# Reading a minibinder interface with CARD18

The target was caspase recruitment domain family member 18 (CARD18) from simian primates, and the sequence used may represent only part of the protein. Its binding site comprised a short strand, glycine-rich loops and helices bearing both basic and hydrophobic side chains.

Target sequence: MPAPARGAMADQLLFKKRRIFIHSVGAGTINALLDCLLEDRVISQEDMNKVRDENDTVMDKARVLIDLVIGKGPEACRKFIRHLCEEDPPLASKMGLRKGKGEGFNLMSKQSLYLEFGCDFFTCLAS

The binder was a 63-residue miniprotein that met this site with three strands and a helix.

Starting sequence: SITYTMIEFSEKTLQEAEIGADEMAKLVREKFKGKNAEVETFIEYKKKKRVYRVYVDIYLEEN

Computed backbone of the complex, before any changes:
């Protein structure tokens, strides 16, 4: 197993948030995540079938899903986090996962980025 | 506990995306100088929209 590259923190983060995800996620969010991850090729159809068909409870499905993603490595975990933040913002917030500025921001608006993210971004970090 | 924040934006060229990633990382690292913060950047080309998506991932450990 290769060591994570410098700055490859997403799998460690997700592992630390594992319990919250398993105990808080609903079936709808699991289904949305499965669809997004399949589309991104983070998981295979076989993976989807395993999560969906071989587990009886929502918590068991959640456990298999998050463990599968953690095992695929940091890139898979980053994509999982991105989709979770999009699909279930309240759950992401409960897990300490926060999405900043959305689509359309550009480099030449660095000051605008600071002003738009600053209140939300720095409020989170000051807490 | 560790909190995670993702900042994302798009640029039309790879050069602009690389510059944007470096400048945003520099800004974030300066703001958290002296804190236990890790900053990662990633660039991904989005073929459908024909843009380079920049992700700036910030991991802050608080205690």
């Amino acid at each position: 197993m290769p060591a994570p590259a410098r700055g490859a923190m997403a799998d460690q983060l997700l592992f630390k948030k594992r319990r919250i995800f398993i105990h808080s996620v609903g079936a709808g969010t699991i289904n949305a995540l499965l669809d997004c991850l399949l589309e991104d090729r983070v998981i295979s159809q076989e993976d989807m079938n395993k999560v969906r068909d071989e587990n009886d409870t929502v918590m068991d499905k959640a456990r298999v899903l998050i463990d599968l993603v953690i095992g695929k490595g940091p890139e898979a975990c980053r994509k999982f986090i991105r989709h979770l933040c999009e699909e279930d913002p309240p759950l992401a917030s409960k897990m300490g996962l926060r999405k900043g500025k959305g689509e359309g921001f550009n480099l030449m608006s660095k000051q605008s980025l600071y002003l738009e993210f600053g209140c939300d971004f720095f409020t989170c970090l000051a807490s | 506990s560790i909190t995670y924040t993702m900042i994302e934006f798009s640029e039309k060229t790879l050069q602009e995306a690389e510059i944007g990633a470096d400048e945003m990382a520099k800004l974030v690292r300066e703001k958290f100088k002296g804190k236990n913060a890790e900053v990662e950047t990633f660039i991904e080309y989005k073929k459908k929209k024909r843009v380079y998506r920049v992700y700036v991932d910030i991991y802050l450990e608080e205690n």

Every structure and effect on binding described here came from computational prediction, not measurement. Each mutant was built on and compared with the reference, meaning the best design up to that point. Mutations always refer to the binder.

## The sheet and the target's arginines

The first mutant carried p.Tyr55Glu in strand 3, where the tyrosine had rested against target Arg82. It was predicted to strengthen binding greatly and became the reference. Glu55 formed a salt bridge with target Arg78, and binder Glu8 gained backbone hydrogen bonds to target Gly100 and Gly102. A carboxylate probably suited this basic patch better than an aromatic ring.

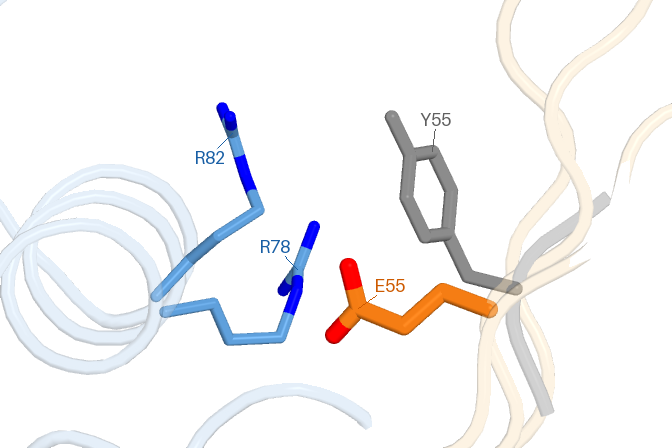
The p.Tyr55Glu site with target Arg78 and Arg82, showing the old side chain in gray, the new in orange and target residues in blue. Here and below, any dashes link polar atoms that lie close in one sampled model; the text counts only contacts that most of the models share.

Next, p.Met6Glu in strand 1 was combined with p.Glu23Met in the helix. Met6 had touched target Arg78 and Arg82, and Glu23 target Phe105. The pair was computed to be strongly unfavorable and was dropped. In a shifted pose, Glu6 kept its backbone bonds but traded its packing for a salt bridge to target Lys99, while Met23 met target Phe121. Lost nonpolar contact may have contributed, though neither mutation was tested alone.

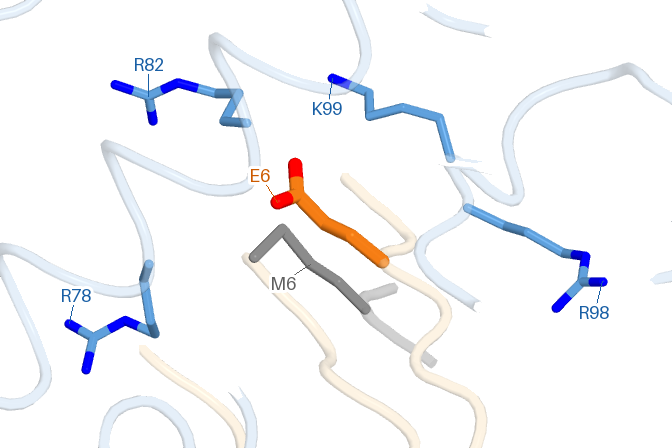
The p.Met6Glu site with target Arg78, Arg82, Arg98 and Lys99.

In strand 3, p.Arg53Asp replaced a positive charge lying near target Arg82. It was expected to hurt binding, so the reference stood. Asp53 found no lasting partner, although binder Glu8 and Glu55 both gained salt bridges to that arginine. These apparently helpful changes did not explain the result.

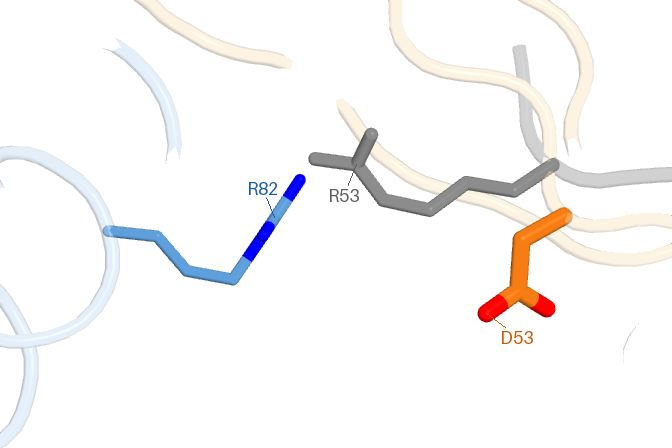
The p.Arg53Asp site beside target Arg82.

Another mutant joined p.Met6Trp to p.Phe42Ile in strand 2. Both original residues had contacted target Arg78, and Met6 also target Arg82. Predicted to destabilize the complex, the pair was set aside. Trp6 spread across target Arg82, Cys85, Arg98 and Lys99, and Ile42 still touched target Arg78, but binder Glu8 lost its backbone bonds. The bulky indole may have disturbed strand pairing, although the two effects could not be separated.

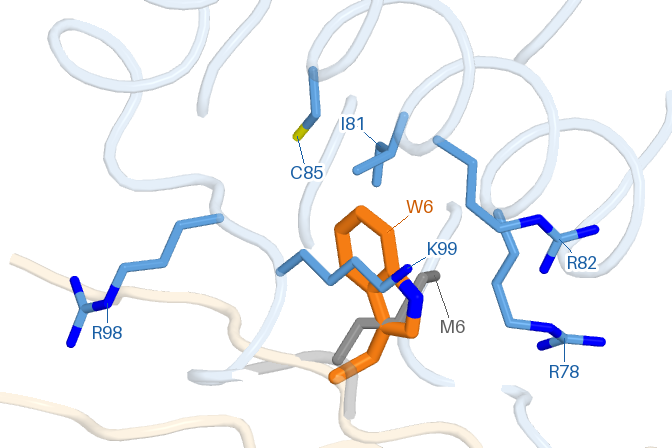
The p.Met6Trp site with target Arg82, Cys85, Arg98 and Lys99.

## The pairing strand and its neighbors

The mutation p.Tyr4Met changed a strand 1 residue nestled against target Leu13, Ile81 and Leu97, with backbone bonds to target Gly96 and Arg98. It was computed to be favorable and joined Glu55 in the reference. Met4 kept all those partners as the binder shifted, bringing its Thr3 against target Gly96. A flexible side chain plausibly fitted this hydrophobic patch more easily.

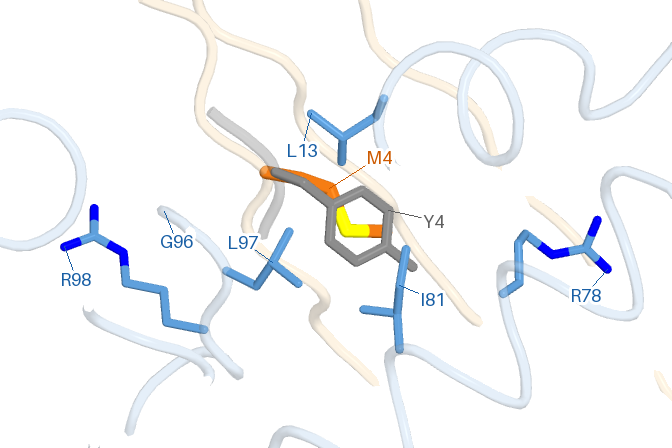
The p.Tyr4Met site with target Leu13, Ile81, Gly96, Leu97 and Arg98.

With p.Phe42Tyr, a hydroxyl was added to the ring touching target Gly7 and Arg78. Predicted binding was essentially unchanged, and phenylalanine stayed. Tyr42 still lay against target Arg78 and hydrogen-bonded to the backbone of target Gly7. The pose moved, however, and lost contacts with target Phe105 and Tyr114 perhaps offset the gain.

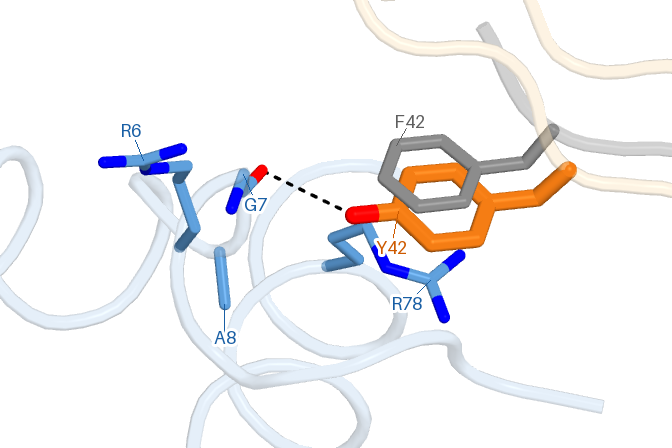
The p.Phe42Tyr site with target Arg6, Gly7, Ala8 and Arg78.

Farther along strand 1, p.Ser10Ile replaced a serine that only grazed target Asn106. This was predicted to weaken binding severely and was discarded. The mutant could not be placed reliably on the target, so no contacts explained the loss.

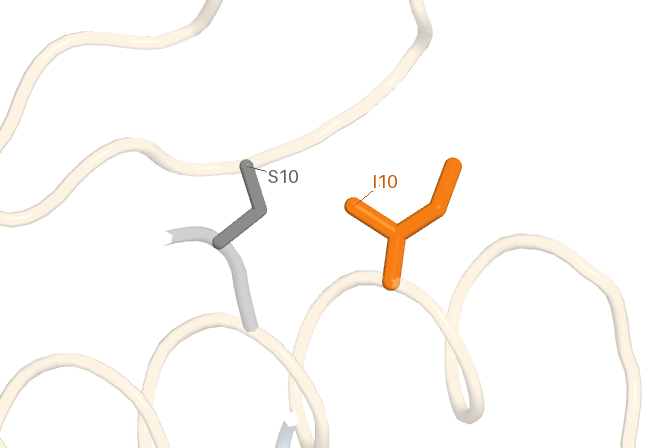
The p.Ser10Ile mutant laid onto the reference pose, with no target residue close enough to draw.

The next mutant paired p.Met6Val with p.Phe32Leu in the helix. Met6 had leaned on target Arg78 and Arg82, and Phe32 on target Ala126. Together they were expected to hurt binding greatly, and neither was kept. Val6 retained only its backbone bonds, while Leu32 touched target Leu125. Valine may have been too short to reach the arginines, but its share of the loss was unknown.

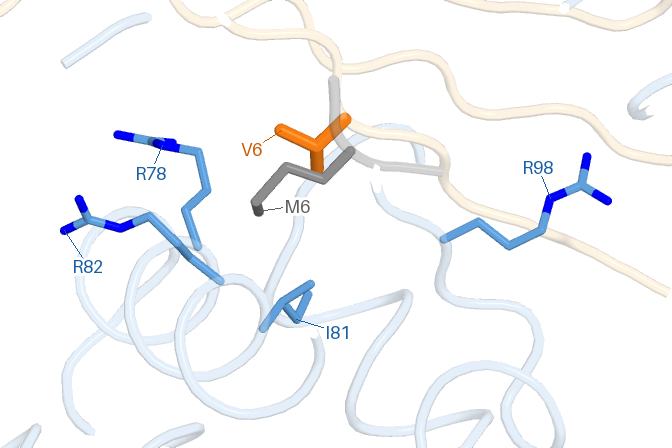
The p.Met6Val site with target Arg78, Ile81, Arg82 and Arg98.

In p.Ile7Met, the residue replaced had contacted target Phe105 and Phe121 from strand 1. The change was computed to be unfavorable, leaving the reference intact. The binder shifted, and Met7 merely brushed target Met108. Isoleucine's branched shape, which suits strands, may have supported the packing better.

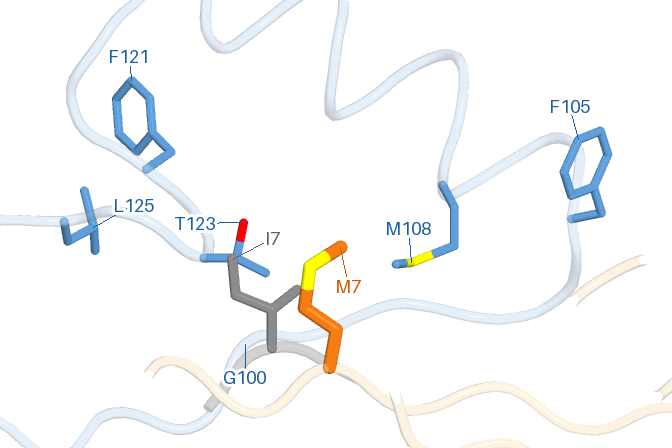
The p.Ile7Met site with target Phe105, Met108 and Phe121.

## The amino terminus, helix and adjoining loop

The mutations p.Ile2Leu and p.Lys31Gln came together. Ile2 in strand 1 had touched target Leu13 and made a backbone hydrogen bond to target Lys17, while Lys31 in the helix lay against target Phe122. The pair was predicted to stabilize the complex, and both entered the reference. Leu2 kept the same partners, Gln31 skimmed target Tyr114, and binder Glu8 regained backbone bonds to target Gly100 and Gly102 in an adjusted pose. Longer strand pairing may explain the gain, which could not be assigned to either mutation.

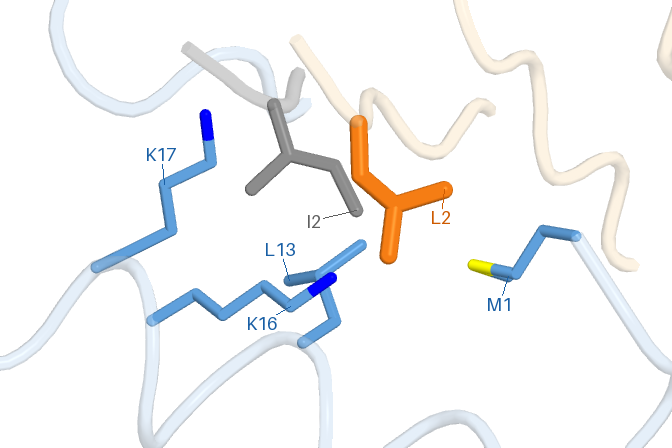
The p.Ile2Leu site with target Met1, Leu13, Lys16 and Lys17.

Then p.Met4Tyr was combined with p.Thr5Ile. Met4 had contacted target Leu13 and Ile81, and Thr5 target Arg98. Binding was predicted to weaken sharply, and the reference was retained. Tyr4 added target Leu97 to its partners, Ile5 met target Phe117, and binder Thr3 left target Gly96. The result agreed with the earlier preference for Met4, though Ile5 may also have contributed.

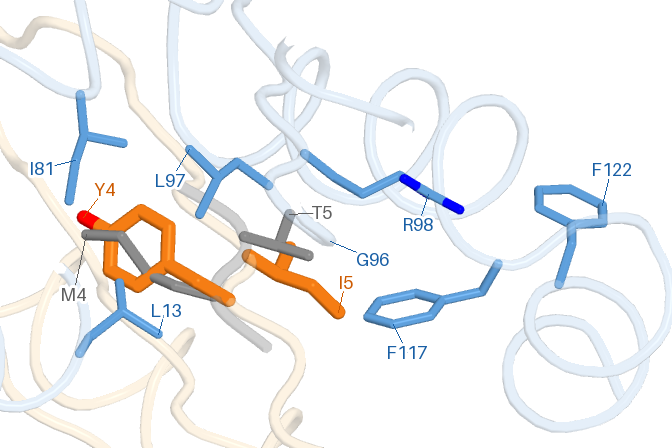
The p.Met4Tyr and p.Thr5Ile sites with target Leu13, Ile81, Leu97, Arg98 and Phe117.

In the helix, p.Phe32Met removed a ring resting on target Phe122. It was computed to be roughly neutral and was not adopted. Met32 made no persistent target contact, suggesting that the aromatic contact had added little.

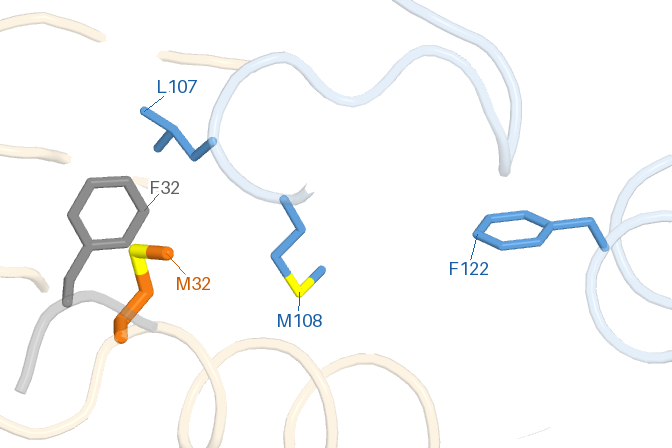
The p.Phe32Met site with target Leu107, Met108 and Phe122.

The loop mutation p.Asn36Ile altered a residue with no regular target partner. It was expected to hurt binding and was left behind. Ile36 also lacked a partner, but binder Glu8 lost its backbone bonds to the target. An indirect effect was possible, since asparagine accommodates turn geometries that isoleucine resists.

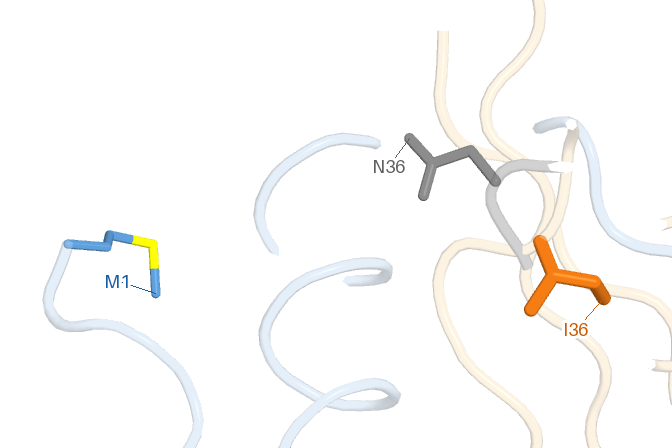
The p.Asn36Ile site with target Met1.

## Contacts across the sheet and helix

Back in strand 2, p.Phe42Lys replaced the ring lying against target Arg6 and Arg78. It was predicted to destabilize the complex substantially and was rejected. Lys42 scarcely reached target Arg78. Losing a broad packing surface and placing positive charge near arginines were both likely costs.

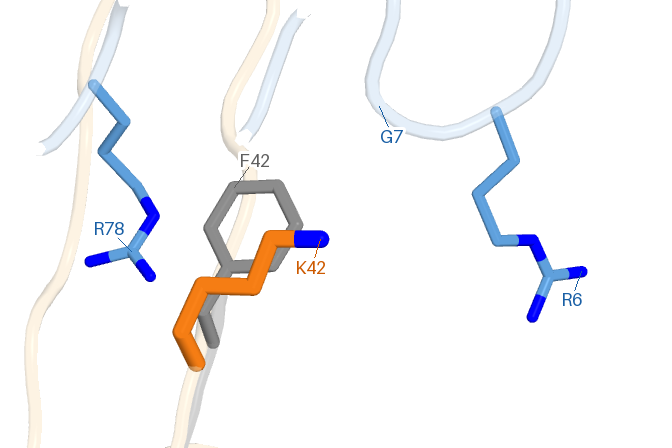
The p.Phe42Lys site with target Arg6, Gly7 and Arg78.

The mutation p.Glu8Asp shortened a strand 1 residue that sat near target Glu86, formed a salt bridge with target Lys99 and paired with the backbone of target Gly100 and Gly102. It was computed to be highly unfavorable, so glutamate remained. No dependable pose emerged, leaving it only a guess that aspartate lacked the necessary reach.

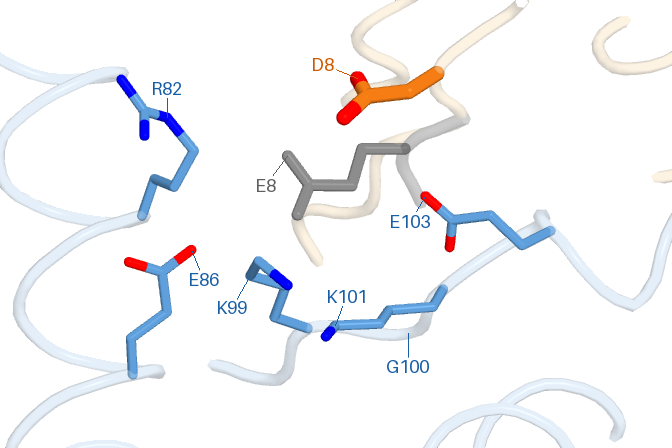
The p.Glu8Asp mutant laid onto the reference pose, with target Arg82, Glu86, Lys99 and Gly100.

Tryptophans entered the helix and strand 3 through p.Leu27Trp and p.Tyr59Trp. Leu27 had lightly touched target Lys110, while Tyr59 covered target Met9, Ala10 and Leu13 and hydrogen-bonded to that alanine's backbone. The pair was predicted to weaken binding greatly and was not retained. Trp27 contacted target Lys110, Leu113, Tyr114 and Phe122, and Trp59 kept the packing without the hydrogen bond. Binder Leu2 lost its bond to target Lys17, and binder Met4 left target Leu13. Added bulk at either site may have displaced strand 1.

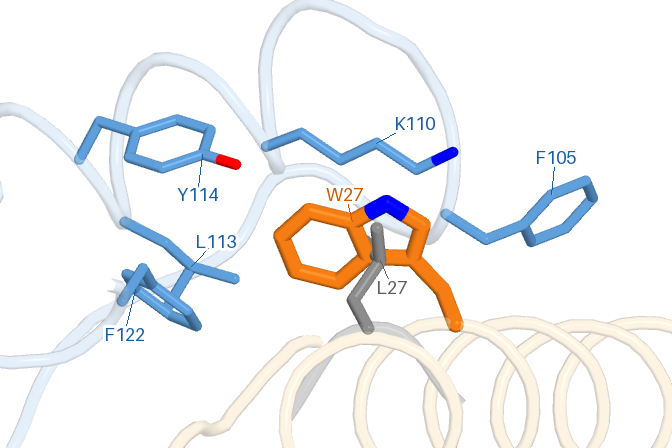
The p.Leu27Trp site with target Phe105, Lys110, Leu113, Tyr114 and Phe122.

## The whole interface

The best design carried p.Ile2Leu, p.Tyr4Met, p.Lys31Gln and p.Tyr55Glu, and was predicted to bind far more strongly than the starting design.

Final sequence: SLTMTMIEFSEKTLQEAEIGADEMAKLVREQFKGKNAEVETFIEYKKKKRVYRVEVDIYLEEN

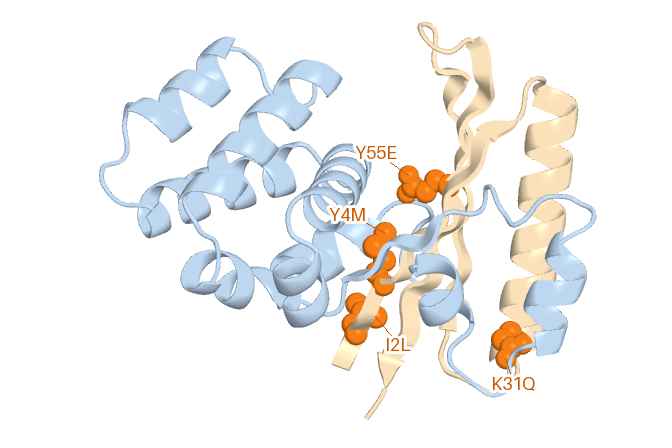
The final complex, with the target pale blue, the binder pale orange and side chains that differ from the start as orange spheres.

The predictions favored a binder whose positions 4, 6 and 8 paired with the target backbone from Gly96 to Gly102. On the binder, they preferred methionine at 4 for the hydrophobic patch, isoleucine at 7, glutamate at 8 beside target Lys99, and glutamate at 55 facing target Arg78. Position 42 accepted phenylalanine or tyrosine. Support for binder Met6, Tyr59 and the combination of Leu2 with Gln31 came only from double mutants.

They disfavored lysine at binder position 42, aspartate at 8 or 53, and isoleucine at 10 or 36. Neither tryptophan-bearing mutant improved predicted binding despite new packing, which suggested that preserving the fit of strand 1 mattered more than adding bulk.